# Design review: a nanobody against a bacterial NifU C-terminal domain protein

The surface covered by this nanobody was mostly helical, with a mix of aliphatic, polar and charged side chains and a short stretch of N-terminal loop. It belonged to a bacterial NIF system FeS cluster assembly NifU C-terminal domain-containing protein.

Target sequence: MPARANTNTAAEPAGHGASGQPAARSHAATRERIGTIINLIRPAVQSDGGDVEFVEFTPGGVVRIRLHGACVGCPSSIITLKSGIERNLRDHVPEVVRVEAVE

Starting nanobody: EVQLVESGGGVVQPGRSLRLSCAASGFTFSYSILHWVRQAPGKGLEWIGNIDTGGTTYYNPSLKSLVTISRDDSTNTLYLQMNSLRAEDTAIYYCARLEYYPESGYYLEISWGKGTLVTVSS

This is the structural model for those sequences.
Amino acid sequence: MPARANTNTAAEPAGHGASGQPAARSHAATRERIGTIINLIRPAVQSDGGDVEFVEFTPGGVVRIRLHGACVGCPSSIITLKSGIERNLRDHVPEVVRVEAVE
Amino acid sequence: EVQLVESGGGVVQPGRSLRLSCAASGFTFSYSILHWVRQAPGKGLEWIGNIDTGGTTYYNPSLKSLVTISRDDSTNTLYLQMNSLRAEDTAIYYCARLEYYPESGYYLEISWGKGTLVTVSS
């Protein structure tokens, strides 16, 4: 069994140089970061027989996702998946206020 | 300690090809799903694609025709082949590994490399 990771010391990727602080207030850059984080999460969801689709990122900071596959048929799995995605996004994208699952 | 070290970046002319490498240590490489991500100057992170434990690849649709991801489990190395490079491909390229912790729901601990700079310039 793989050991639990002891440290997460790797910093998030940084821009090239000080003038490259790209995530500051751009909505488009934030949306791109959200999409990247969601794509990093997708393999874990897919291994459980589901999938997640990034639908939109609103000006108010709401991320809308659509859940697919086997995880949709179990309400507790839906709650767990949405909460996990929300936690990952808020940890890596402070502009995110909340995540909503849509039809 | 998880380590991911990208290499192979540099200055290349438009239209050329380039292969990047990511040397990995500190985890069981053959059990891991690995990703390539890039960040152009002044832009956000752009996901390039991943490769699963069985060698199946998934790509960002906007990049699918330009990139190929592969892995060598015997040397713990992840590769990104890029073809027909253009100025917009100028970016820092990162490999990434996610550790899934079942006890935390779908919370994933993300490990990133230091990145390797690719500059496409005439």

All structures and binding effects here were computed, and only experiments could confirm them. Each round was compared with the baseline, the best design up to that point. Numbering runs sequentially along each chain, and residues belong to the nanobody unless marked as the target's.

## Round 1: position 106

The first mutation was Y to W at position 106 in CDR3. The starting design had no reliable pose, so the tyrosine's contacts were unknown. The change was predicted to be beneficial and became the baseline. W106 lay against target A44, V45, D48, T80 and L81, suggesting that the larger ring anchored the loop between two helical segments.

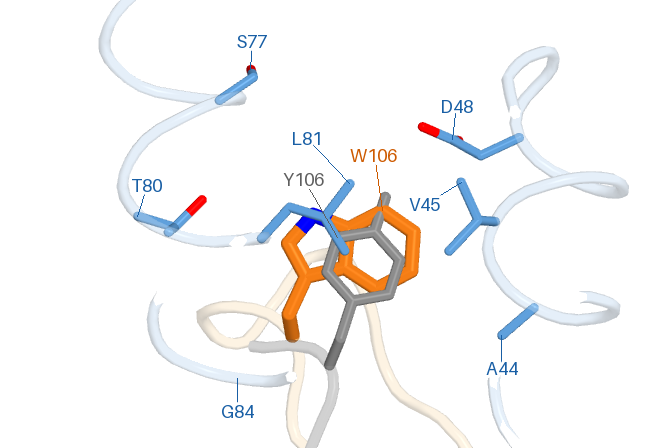
Y to W at position 106, with the old side chain gray, the new one orange, and target residues including A44, D48, T80 and L81 blue. Only one of the repeated predictions is pictured each time, with dashes for its possible hydrogen bonds; only those that persist from model to model count as bonds in the text.

## Round 2: position 110

I110 in CDR3 touched target I37, L40 and H92. Changing I to M at position 110 was expected to hurt badly. The variant had no dependable pose, perhaps because flexible methionine filled this largely hydrophobic patch less well than compact, branched isoleucine.

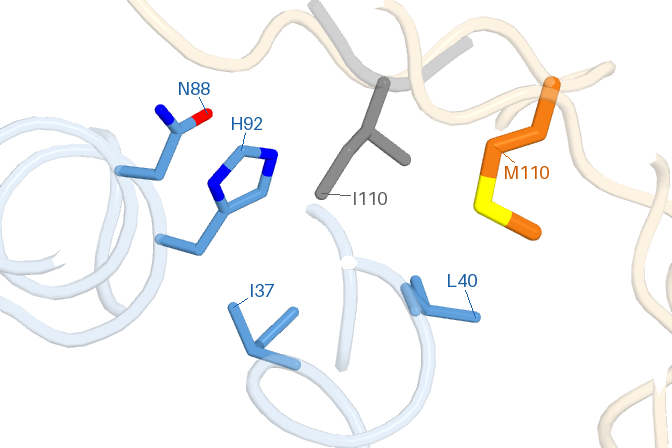
I to M at position 110, overlaid on the baseline pose beside target I37, L40, N88 and H92.

## Round 3: position 98

The mutation L to F at position 98 replaced a CDR3 leucine that rested on target I41. It was predicted to be strongly deleterious. No convincing complex emerged, and the rigid ring may have been too bulky for the space.

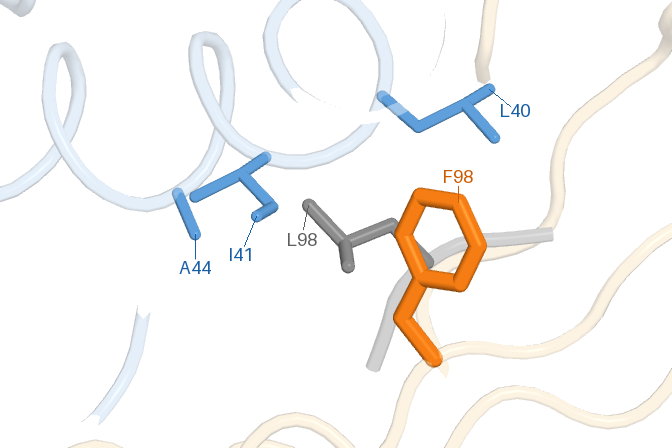
L to F at position 98, with target L40, I41 and A44.

## Round 4: position 100

Y100 in CDR3 contacted target A44 and hydrogen-bonded to target S47. Mutating Y to L at position 100 was expected to hurt severely. The nanobody could no longer be placed reliably, possibly because a purely hydrocarbon side chain offered nothing to the polar groups nearby.

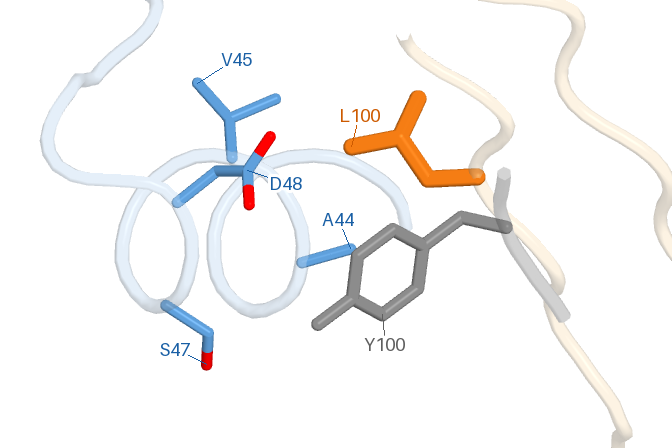
Y to L at position 100, with target A44, V45, S47 and D48.

## Round 5: position 110

Next came I to L at position 110, moving a branch in the side chain that met target I37, L40 and H92. This was predicted to be deleterious, though less so than methionine. The pose became uncertain. Since the two residues are isomers, shape probably mattered as well as hydrophobicity.

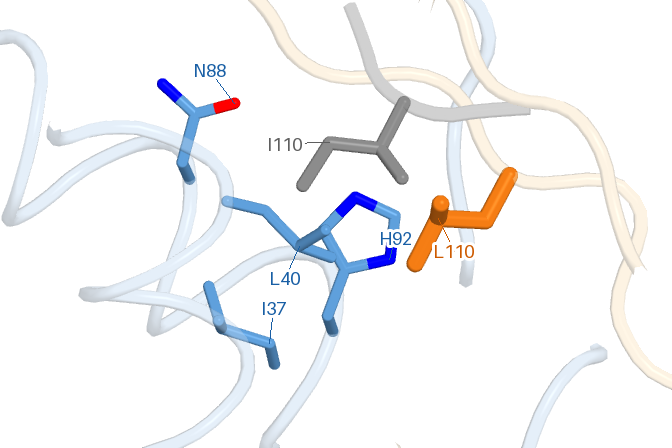
I to L at position 110, with target I37, L40, N88 and H92.

## Round 6: position 102

The mutation P to K at position 102 replaced a CDR3 proline with no consistent target contact. It was expected to help greatly and was carried forward with W106.

K102 lay against target D48, formed a salt bridge with it and hydrogen-bonded to target S77. W106 gained hydrogen bonds to target S77 and, through its backbone, target T80, while I110 reached target N88. Charge pairing likely drove the gain, although removing proline may also have let the loop settle.

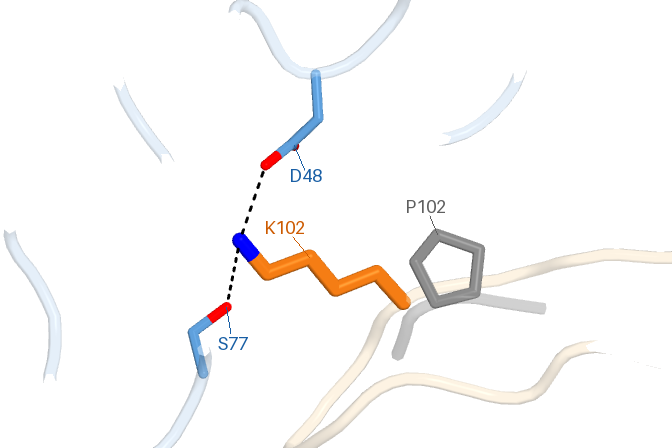
P to K at position 102, with target D48 and S77.

## Round 7: position 98

On the new baseline, L98 still touched target I41. Substituting L to Y at position 98 was predicted to be highly deleterious. As with phenylalanine, no trustworthy pose was found, strengthening the inference that an aromatic ring did not fit here.

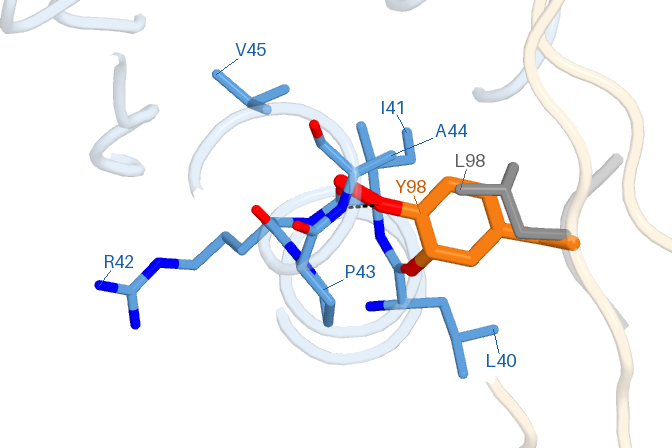
L to Y at position 98, with target residues L40 through V45.

## Round 8: position 108

L108 in CDR3 sat against target I41 and G84, and its backbone hydrogen-bonded to target R87 and N88. The mutation L to F at position 108 was predicted to be neutral, so leucine stayed.

F108 added packing against target L81, I85 and N88 but lost the bond to target R87. The pose shifted: W47 met target T36, while Q39, L45 and Y94 lost contacts with the target's N-terminus. Gains and losses may have cancelled.

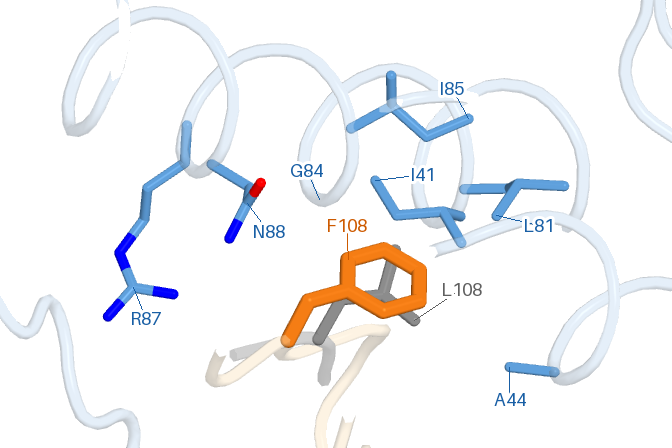
L to F at position 108, with target I41, L81, G84, I85 and N88.

## Round 9: positions 33 and 102

This round combined I to M at position 33 with K to Q at position 102. I33 in CDR1 touched target P43, and K102 engaged target D48 and S77. Together the mutations were expected to hurt. M33 still touched target P43, while Q102 kept only the bond to target S77. The lost salt bridge was a plausible cause, but neither mutation was tested alone.

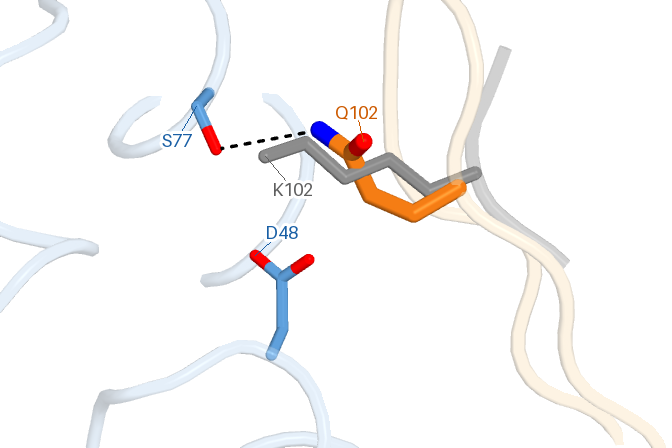
K to Q at position 102, with target D48 and S77.

## Round 10: positions 100 and 108

Y to L at position 100 was paired with L to Y at position 108. The old side chains contacted target A44 and S47, and target I41 and G84, respectively. The pair was predicted to be strongly deleterious.

In a shifted pose, L100 had no lasting contact, while Y108 lay against target I41, G84 and N88. H35 and Q39 lost their hydrogen bonds to the target backbone. Round 4 made L100 a likely contributor, but the effect of Y108 remained unresolved.

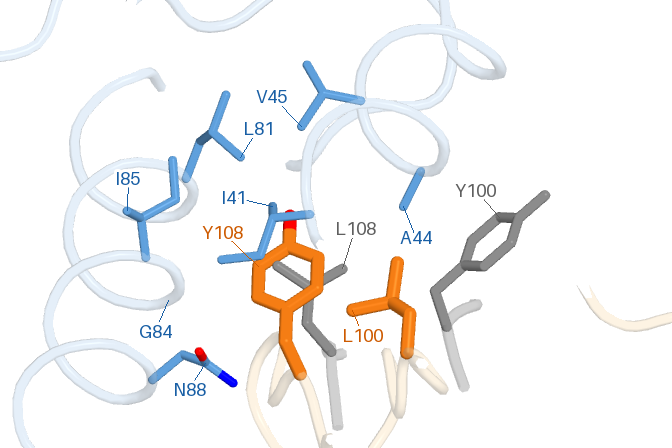
Y to L at position 100 and L to Y at position 108, with target I41, A44, G84 and N88.

## Round 11: positions 33 and 100

Here I to M at position 33 accompanied Y to W at position 100, altering the residue on target P43 and the one on target A44 and S47. The combination was expected to hurt considerably. It left no reliable pose to inspect. Tryptophan may have been too bulky, though methionine could have shared the blame.

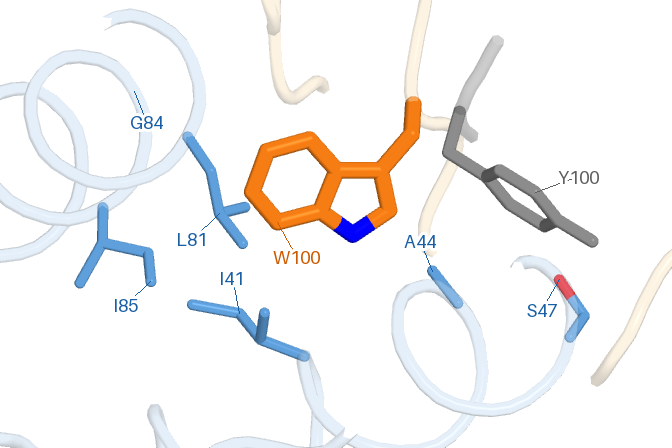
Y to W at position 100, with target I41, A44, S47 and L81.

## Round 12: position 110

In this baseline, I110 contacted target L40, N88 and H92. Changing I to Q at position 110 was predicted to be severely deleterious. The complex became ill defined, plausibly because a flexible polar amide could not reproduce isoleucine's close hydrophobic fit.

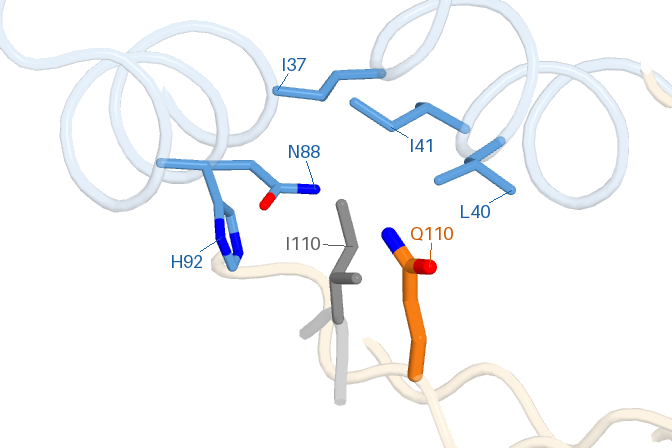
I to Q at position 110, with target I37, L40, N88 and H92.

## Round 13: position 108

The mutation L to P at position 108 affected both a side chain on target I41 and G84 and a backbone bonded to target R87 and N88. It was expected to hurt greatly. No credible pose remained. Because phenylalanine had been tolerated, proline's constraint on the backbone was a likely cause.

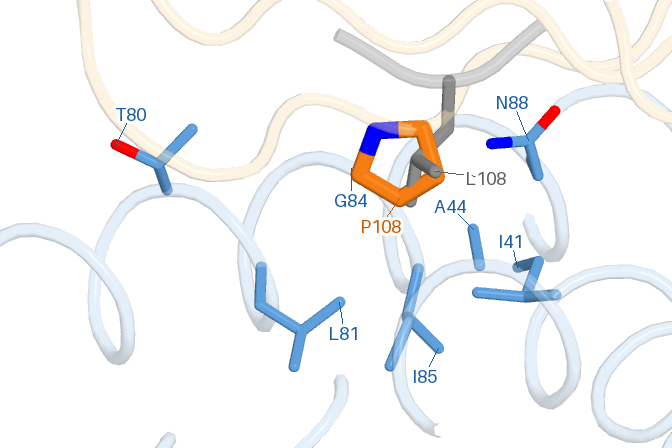
L to P at position 108, with target I41, G84 and N88.

## Round 14: positions 52 and 99

D to W at position 52 in CDR2 came with E to D at position 99 in CDR3. Neither original residue made steady contact with the target. The pair was predicted to be beneficial, and both entered the baseline.

W52 rested against target P43 and Q46, whereas D99 still had no regular partner. W47 gained packing and a backbone hydrogen bond with target T36. On the other hand, E46 approached the like-charged target E32, G44 lost its bond to that residue, and W106 left target V45. The added aromatic surface could explain the gain, but the two mutations were never separated.

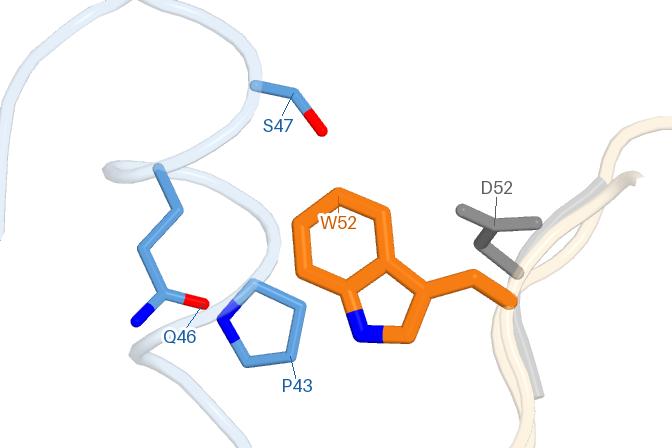
D to W at position 52, with target P43, Q46 and S47.

## Round 15: position 100

With Y100 still on target A44 and S47, the next mutation was Y to H at position 100. It was expected to make little difference and was not kept. H100 retained contact with target A44 but lacked the bond to target S47, and small gains and losses appeared elsewhere in CDR3. That bond therefore seemed dispensable when a polar ring remained.

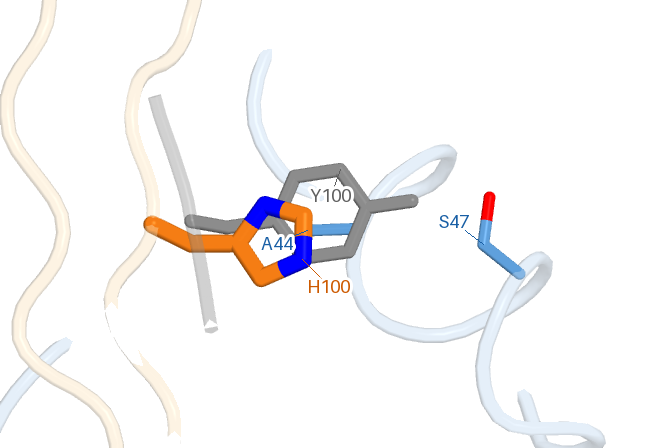
Y to H at position 100, with target A44 and S47.

## Round 16: position 110

I110 now touched target I37, L40, N88 and H92. The mutation I to N at position 110 was predicted to be highly deleterious. The nanobody had no dependable placement, presumably because short, polar asparagine matched neither the shape nor the chemistry of this patch.

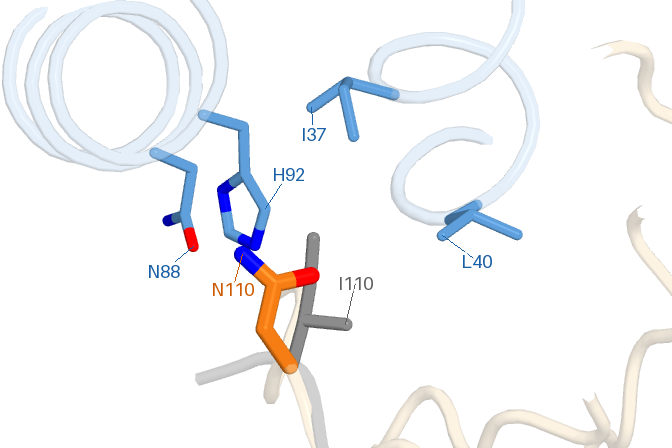
I to N at position 110, overlaid on the baseline pose beside target I37, L40, N88 and H92.

## Round 17: position 100

Y to R at position 100 put a positive charge where tyrosine had met target A44 and S47. The mutation was predicted to be neutral, and tyrosine stayed. R100 traded those contacts for a salt bridge with target D48. W106 regained target V45 but lost its backbone bond to target T80. One polar interaction apparently substituted for another.

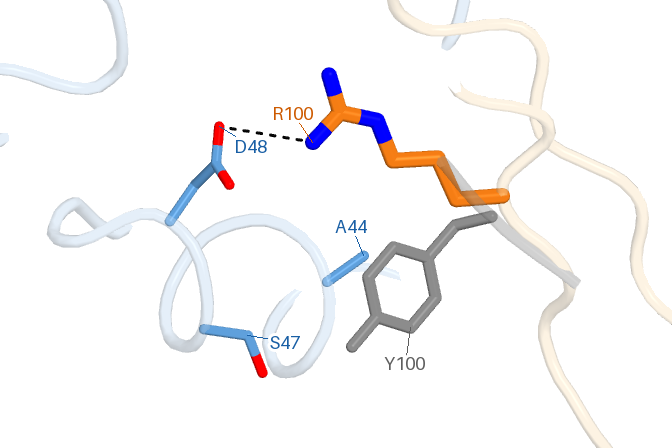
Y to R at position 100, with target A44, S47 and D48.

## Round 18: position 98

The mutation L to T at position 98 shortened the side chain on target I41 and added a hydroxyl. It was expected to hurt substantially. T98 instead touched target L40 and hydrogen-bonded to its backbone. The pose moved, bringing framework residues onto target P13 and costing H35, Y100 and W106 hydrogen bonds. Leucine's nonpolar reach probably helped keep the interface aligned.

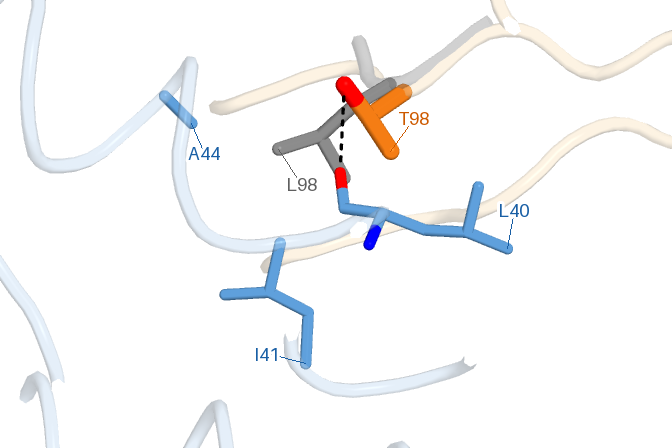
L to T at position 98, with target L40, I41 and A44.

## The resulting design

The best design came from round 14 and carried W52, D99, K102 and W106. Together these mutations were predicted to be strongly beneficial relative to the start, and the interface was modelled with confidence.

Final nanobody: EVQLVESGGGVVQPGRSLRLSCAASGFTFSYSILHWVRQAPGKGLEWIGNIWTGGTTYYNPSLKSLVTISRDDSTNTLYLQMNSLRAEDTAIYYCARLDYYKESGWYLEISWGKGTLVTVSS

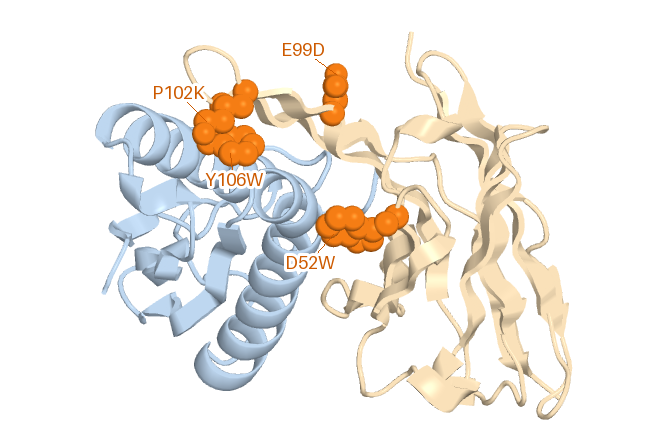
The whole final complex, with the target pale blue, the nanobody pale orange and side chains that differ from the start as orange spheres.

## What the predictions favored

CDR3 carried much of the interface. The predictions favored tryptophan at position 106, between target A44 and L81, and a positively charged lysine at 102, beside target D48 and S77. They preferred closely fitting aliphatic side chains at two other sites: leucine at 98 on target I41, and isoleucine at 110 on target I37, L40 and H92. Position 100 accepted tyrosine, histidine or arginine, all capable of polar contacts, and 108 accepted leucine or phenylalanine.

Outside CDR3, I33, H35 and W52 gathered around target P43, although W52 was favored only as a pair with D99. Framework residues, including L45, W47 and W112, covered the target's N-terminus and the helix containing target T36.

The predictions argued against aromatic rings or threonine at 98, leucine at 100, proline at 108 and every replacement tried at 110, even leucine. Less directly, they also argued against giving up the positive charge facing target D48.